# A minibinder for a bacterial cytochrome c

A tryptophan on a short helix is the most distinctive residue of this site on cytochrome c from Bacteriovoracaceae. A histidine and a tyrosine flank it, with loops and positively charged side chains nearby. All structures and outcomes described here come from computation, and none has been measured.

Target sequence: MKCVFLLAFMVLNLTFSQSFAQDSVKGKTLFASCISCHGDLGMGSASLKAPKLAGQHDWYIIKQLTEIKSGVRKISDSSPYKGLSDQDIKDLAAYIVTL

The 79-residue starting binder: MKELLLKFIKEKTKDKIKKIEEETDMLYVTDKDGNEYSADIILKEDGELYVALQWMDKNGAFFEYYKYDKKTKKFKLAN

Predicted complex (target, then binder):
Amino acid sequence: MKCVFLLAFMVLNLTFSQSFAQDSVKGKTLFASCISCHGDLGMGSASLKAPKLAGQHDWYIIKQLTEIKSGVRKISDSSPYKGLSDQDIKDLAAYIVTL
Amino acid sequence: MKELLLKFIKEKTKDKIKKIEEETDMLYVTDKDGNEYSADIILKEDGELYVALQWMDKNGAFFEYYKYDKKTKKFKLAN
Repeated sequence: MKCVFLLAFMVLNLTFSQSFAQDSVKGKTLFASCISCHGDLGMGSASLKAPKLAGQHDWYIIKQLTEIKSGVRKISDSSPYKGLSDQDIKDLAAYIVTL
Repeated sequence: MKELLLKFIKEKTKDKIKKIEEETDMLYVTDKDGNEYSADIILKEDGELYVALQWMDKNGAFFEYYKYDKKTKKFKLAN
């Protein structure tokens, strides 16, 4: 009886254990392609119309990048963002919040 | 939530608005001095209401985050 419960519990946990870890080290590597417009400290650029990223919350960064990737939020050139995976976006957000 | 966002942006620009454009869930505002703003109003899962304000002027790019204070009925700087 108890072994059957433990097996059922383990199977249930396996079905709910699918999650993506945020990796700020990978996020830093991904951020290298953002630096030309946003700066290496994420301070943005008024001349390039690139918003300041330093000080933004991770949930807002994820929202914005997801909406740009999907086309819900339109920007002048969204092509670089369409290649980002959902995991890439989470990793970027984990790095950007350290700035 | 649009009425609160409009009140917020009128206050931040001191009602010196030249142009307002509404796209999706954001307001894009240009003031009479040529400063460009974008303001996004968000209702989070916890029931709290936030504004993400971005603007650009000759001095650079800026970002501020505001939380709605139900007691004062105003957005207060959060970060």

Each candidate carries replacements in the binder and is compared with the running best, initially the starting design.

## Ile42 to Tyr and Phe63 to Asn

This pair is predicted to impair binding. Originally, binder Ile42 on strand 3 rests against target Trp59 and Tyr60, while binder Phe63 on strand 5 meets target Lys52, Gln56 and Tyr60. The candidate has no reliable pose, and either replacement could be responsible.

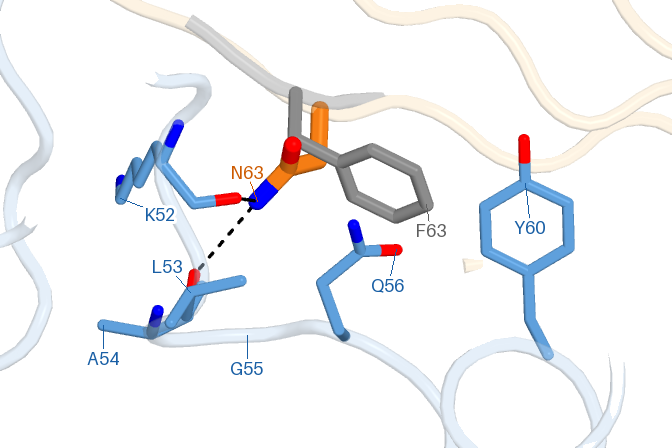
Phe63 to Asn near target Lys52, Gln56 and Tyr60, with the old side chain gray, the new one orange and target residues blue. Each close-up shows one of several predicted models, with close polar atoms joined by dashes; only those that persist from model to model count as bonds in the text.

## Ile42 to Glu

Glutamate here is predicted to diminish binding. Its placement is uncertain, but a charge probably suits the rings of target Trp59 and Tyr60 less well than isoleucine's hydrocarbon does.

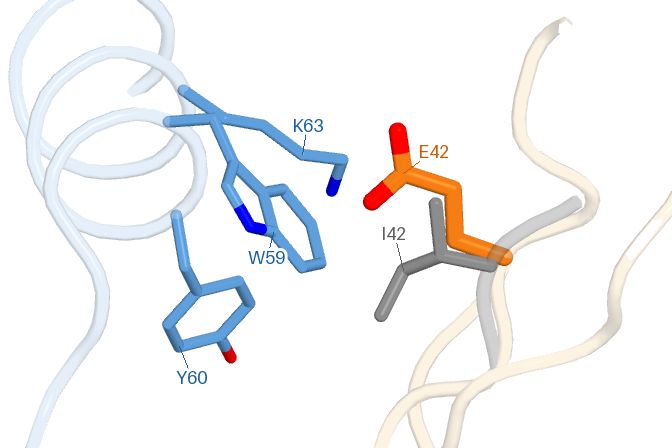
Ile42 to Glu, laid onto the earlier pose beside target Trp59, Tyr60 and Lys63.

## Asp40 to Pro

The prediction is sharply impaired binding. Binder Asp40, on strand 3, hydrogen-bonds to target Tyr60 and forms salt bridges with target Lys63 and Arg73. Proline's side chain can do neither and may distort this strand, which could explain why no dependable complex emerges.

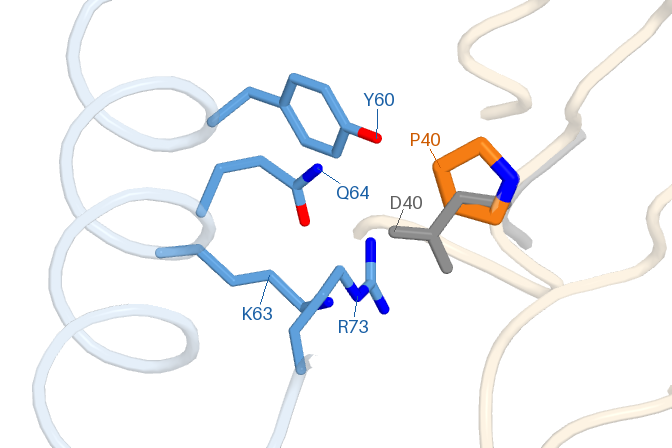
Asp40 to Pro, overlaid on the earlier pose near target Tyr60, Lys63 and Arg73.

## Met56 to Lys and Phe63 to Leu

Together these are predicted to diminish binding, and the pose becomes uncertain. Binder Met56, on strand 4, lies against target Ala46, Lys49, Ala50 and Pro51. Lysine may fit poorly on this largely nonpolar patch beside another positive charge, though its effect cannot be separated from the leucine's.

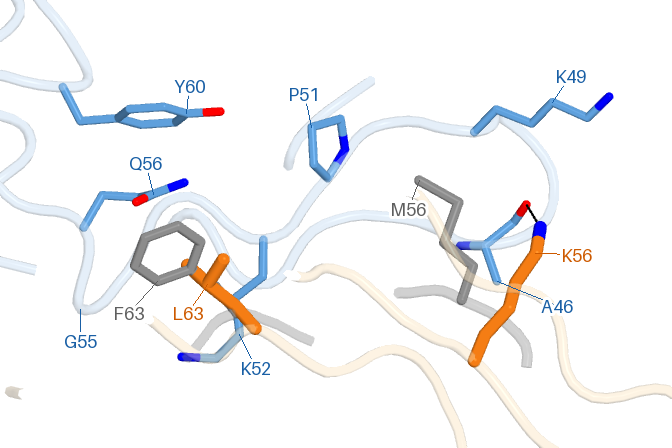
Met56 to Lys and Phe63 to Leu, with target Ala46, Lys49, Pro51, Gln56 and Tyr60.

## Gly60 to Asp and Asn79 to Phe

Binding is predicted to be greatly impaired, with no trustworthy pose. Both binder positions lie in loops, where Gly60 only grazes target Ala46 and Asn79 only grazes target His57. Such slight contacts do not explain the result.

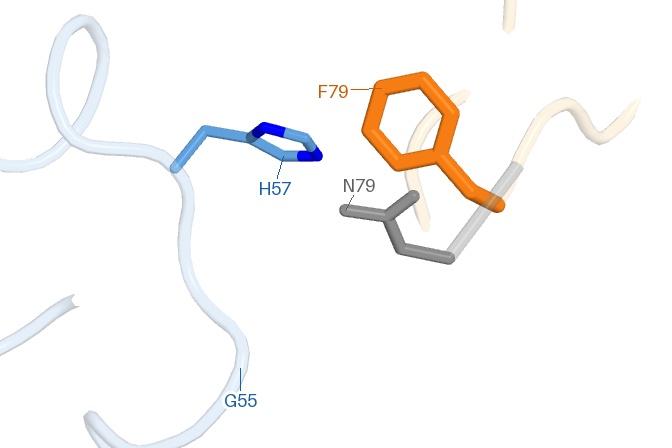
Asn79 to Phe beside target Gly55 and His57.

## Tyr65 to Trp

This replacement is predicted to leave binding essentially unchanged. Like tyrosine, tryptophan at this strand 5 position covers target His57 and Trp59, and it also hydrogen-bonds to that histidine. Either ring appears to serve, and the running best keeps tyrosine.

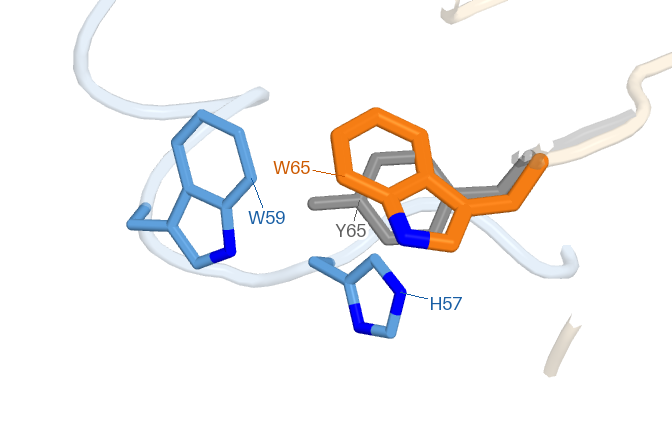
Tyr65 to Trp against target His57 and Trp59.

## Tyr65 to Arg

Arginine is predicted to diminish binding severely. Without a credible pose its contacts are unknown, but a flexible, charged chain is probably a poor substitute for an aromatic ring against target His57 and Trp59.

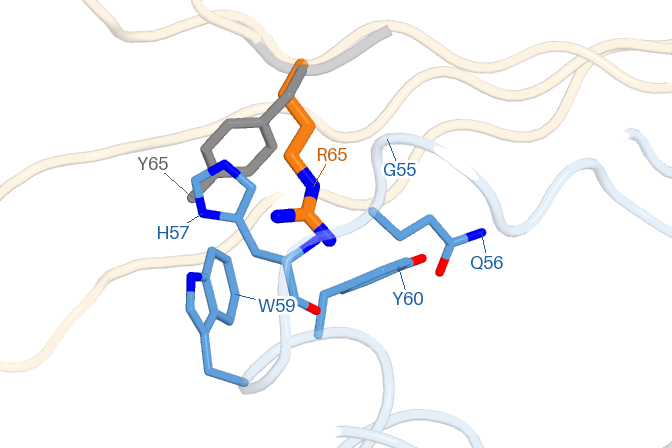
Tyr65 to Arg, placed on the earlier pose near target His57, Trp59 and Tyr60.

## Phe63 to Thr

A large loss of binding is predicted. Phenylalanine touches target Lys52, Gln56 and Tyr60, whereas the threonine candidate cannot be placed reliably. Threonine's hydroxyl or branched shape may be unwelcome here, so the result need not mean that a ring is required.

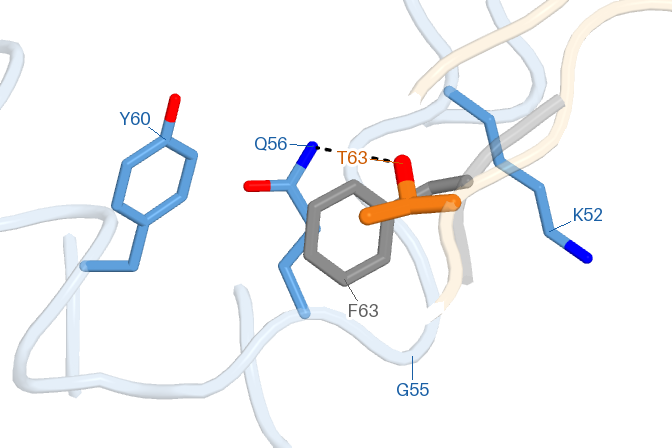
Phe63 to Thr near target Lys52, Gln56 and Tyr60.

## Ala52 to Pro and Met56 to Phe

These strand 4 replacements are predicted to improve binding. Proline keeps alanine's contact with target Tyr60. Phenylalanine retains methionine's contacts with target Ala46, Lys49, Ala50 and Pro51 and also reaches target Ser45, although binder Asp40 loses its hydrogen bond to target Tyr60.

Broader coverage of the patch may help, but neither replacement is tested alone. Both enter the running best.

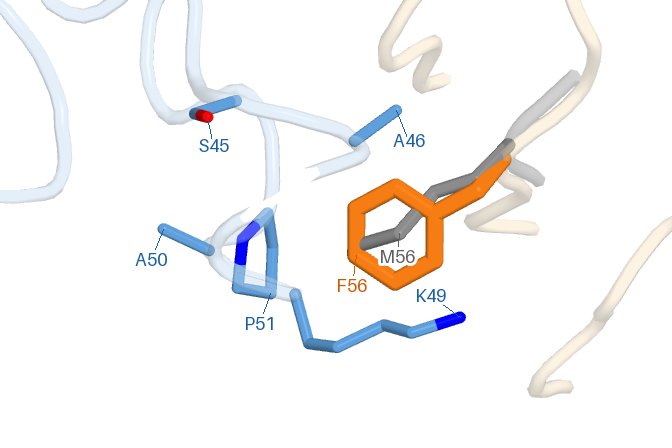
Met56 to Phe against target Ser45, Ala46, Lys49, Ala50 and Pro51.

## Ile42 to Phe and Pro52 to Ala

This candidate is predicted to impair binding. Phenylalanine meets target Trp59, Tyr60 and Lys63, as isoleucine does in the running best, and alanine still touches target Tyr60. Binder Asp40 even regains its hydrogen bond. The contacts leave the loss unexplained, though crowding by the ring or removal of the proline might contribute.

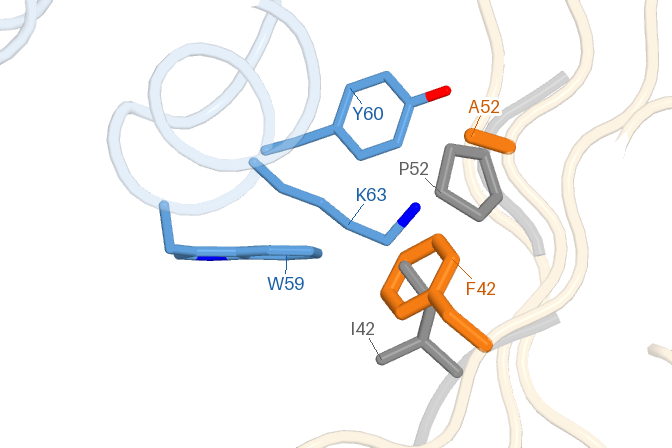
Ile42 to Phe and Pro52 to Ala, with target Trp59, Tyr60 and Lys63.

## Phe63 to Leu and Tyr65 to Ser

The pair is predicted to diminish binding greatly and yields no convincing pose. In the running best, binder Phe63 touches target Gln56 and Tyr60. Binder Tyr65 spans those residues plus target His57 and Trp59, and hydrogen-bonds to the histidine's backbone. Serine is too small to cover that surface, although leucine may share the blame.

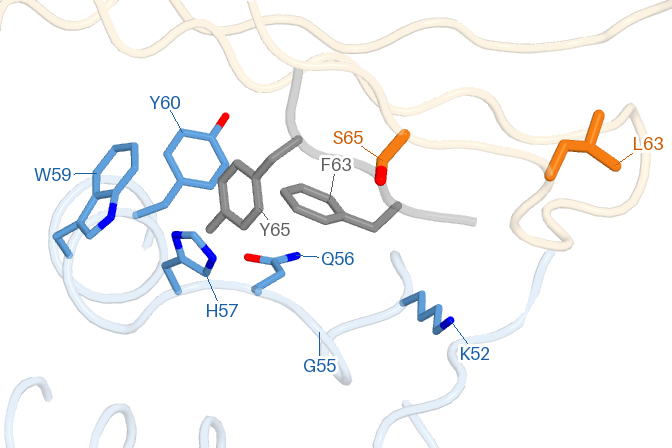
Tyr65 to Ser and Phe63 to Leu, superposed on the earlier pose near target Gln56, His57, Trp59 and Tyr60.

## Met26 to Ile

Predicted binding stays about level. Both side chains at this strand 2 position lean on target Arg73, suggesting some tolerance for shape. Binder Asp40 recovers its hydrogen bond to target Tyr60 without evident benefit, and methionine stays.

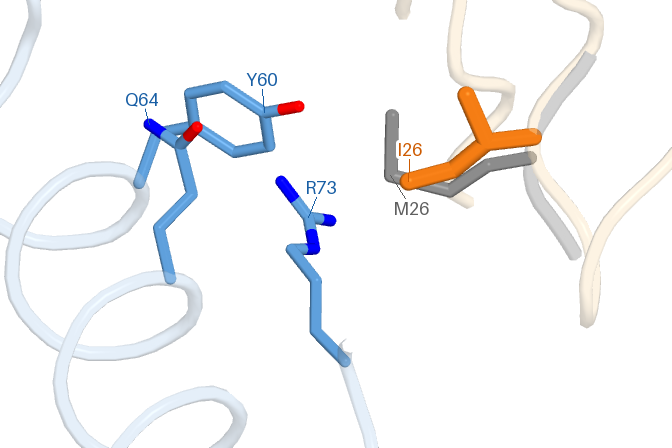
Met26 to Ile near target Tyr60, Gln64 and Arg73.

## Tyr50 to Trp and Phe62 to His

This combination is predicted to boost binding. On strand 4, binder Tyr50 has no consistent target contact, but tryptophan reaches target His57 and Trp59. Binder position 62, on strand 5, only brushes target Lys52 before and after. Binder Asp40 regains its hydrogen bond to target Tyr60, and binder Asn79 gains a backbone hydrogen bond to target His57.

The larger ring is a plausible contributor, though it is not isolated. Both replacements carry forward.

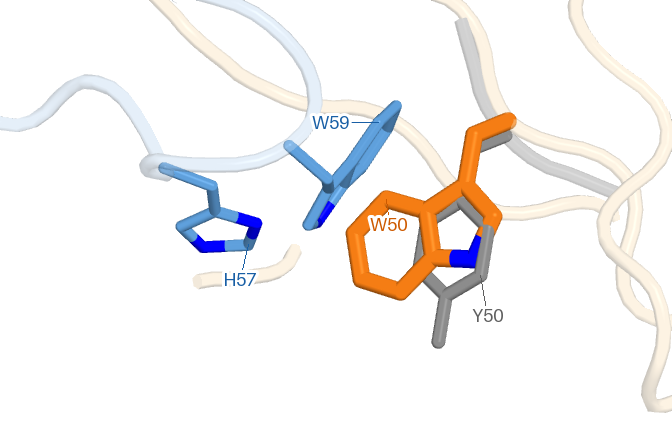
Tyr50 to Trp beside target His57 and Trp59.

## Glu36 to Asp, Lys44 to Ile and Tyr65 to Leu

These are predicted to impair binding. On strand 3, the shorter aspartate gives up glutamate's salt bridge with target Lys49, and isoleucine loses lysine's contact with target Trp59. Leucine touches only target His57, without tyrosine's hydrogen bond.

Binder Phe63 gains contact with target Gly55, but binder Trp50 and Asn79 lose their interactions with target His57, and the Asp40 hydrogen bond disappears. Shorter reach may be the common problem.

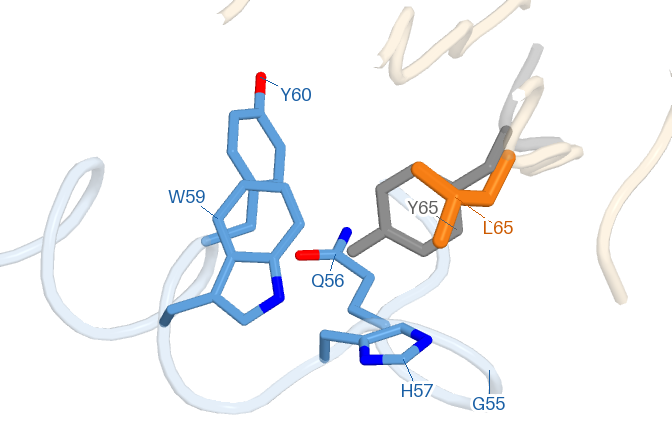
Tyr65 to Leu near target Gln56, His57, Trp59 and Tyr60.

## Glu36 to Lys, Asp40 to Ser and Phe56 to Glu

The prediction is drastically diminished binding, with no reliable pose. The first two replacements remove the binder acids paired with target Lys49 and Lys63, while the third puts a charge where phenylalanine covers target Ala46, Ala50 and Pro51. Any of them could contribute.

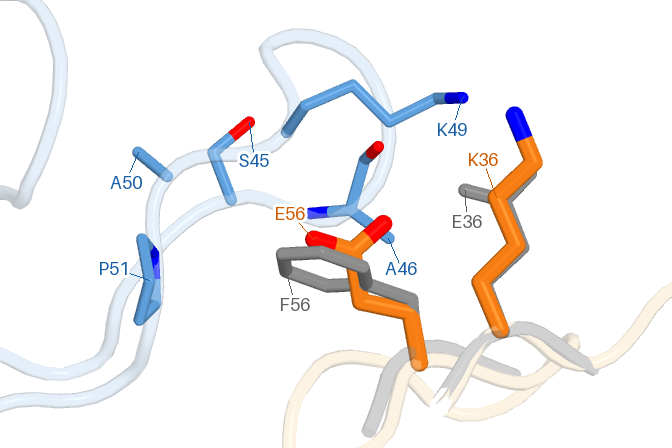
Phe56 to Glu and Glu36 to Lys, laid onto the earlier pose near target Ala46, Lys49 and Pro51.

## Ile42 to Val, Gln54 to Asn and Gly60 to Phe

The trio is predicted to improve binding and joins the running best. Valine keeps contact with target Trp59 and Lys63 but loses target Tyr60. Asparagine, on strand 4, touches target Pro51 as glutamine does, and binder position 60 still only skims target Ala46.

Meanwhile, binder Met26 leaves target Arg73, and binder Asp40 approaches the like-charged target Glu67. These contacts do not account for the gain.

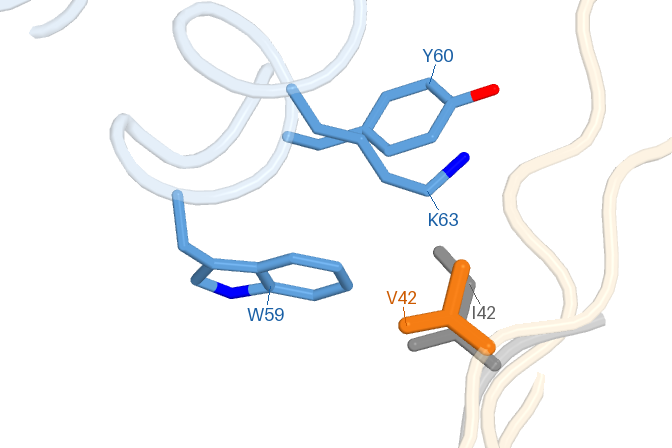
Ile42 to Val beside target Trp59, Tyr60 and Lys63.

## Phe63 to Ala

Alanine is predicted to boost binding and is retained. It trades phenylalanine's contacts with target Gln56 and Tyr60 for one with target Lys52. Binder Met26 returns to target Arg73, binder Val42 reaches target Tyr60, and binder Pro52 meets target Trp59. Binder Asp40 no longer sits close to target Glu67.

Removing the ring may let the surfaces settle together. Threonine's opposite result could reflect its polarity and branching, or the different binder in which it is tested.

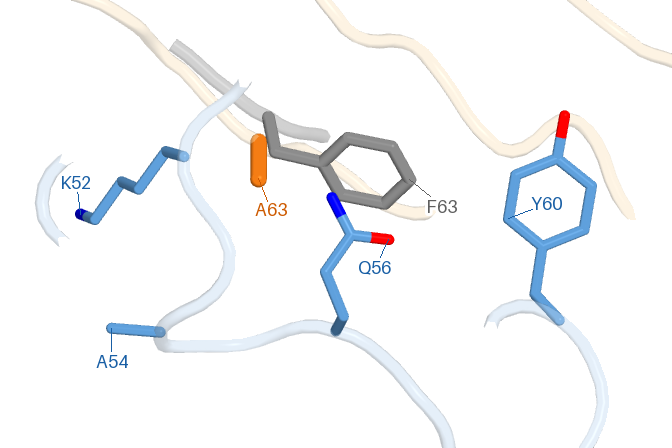
Phe63 to Ala near target Lys52, Ala54, Gln56 and Tyr60.

## The final design

This last candidate is the overall best, with a confidently modelled interface and far better predicted binding than the starting design.

Final sequence: MKELLLKFIKEKTKDKIKKIEEETDMLYVTDKDGNEYSADIVLKEDGELWVPLNWFDKNFAHAEYYKYDKKTKKFKLAN

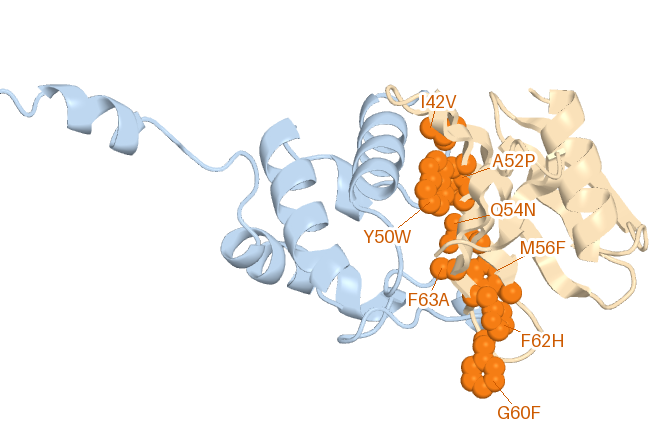
The final complex, with the target pale blue, the binder pale orange and side chains that differ from the start as orange spheres.

## What this target wants

The predictions favor covering target His57, Trp59 and Tyr60 with an aromatic residue at binder position 65 and compact nonpolar ones such as Val42 and Pro52. Binder Trp50 adds to this cover, and binder Phe56 spreads over the patch from target Ser45 to Pro51. Val42, Pro52, Trp50 and Phe56 all arrive with other replacements, so their individual value is uncertain. At binder position 63, alanine is favored in the final setting.

Around this core, the favored design keeps binder Asp40 against target Tyr60 and Lys63, and binder Glu36 paired with target Lys49. Binder Lys44 rests on target Trp59, and methionine or isoleucine at binder position 26 on target Arg73.

The clearest binder choices to avoid, according to the predictions, are proline at 40, glutamate at 42, threonine at 63 and arginine at 65. Combined replacements also caution against a ring at 42, a charge at 56 and a nonaromatic side chain at 65.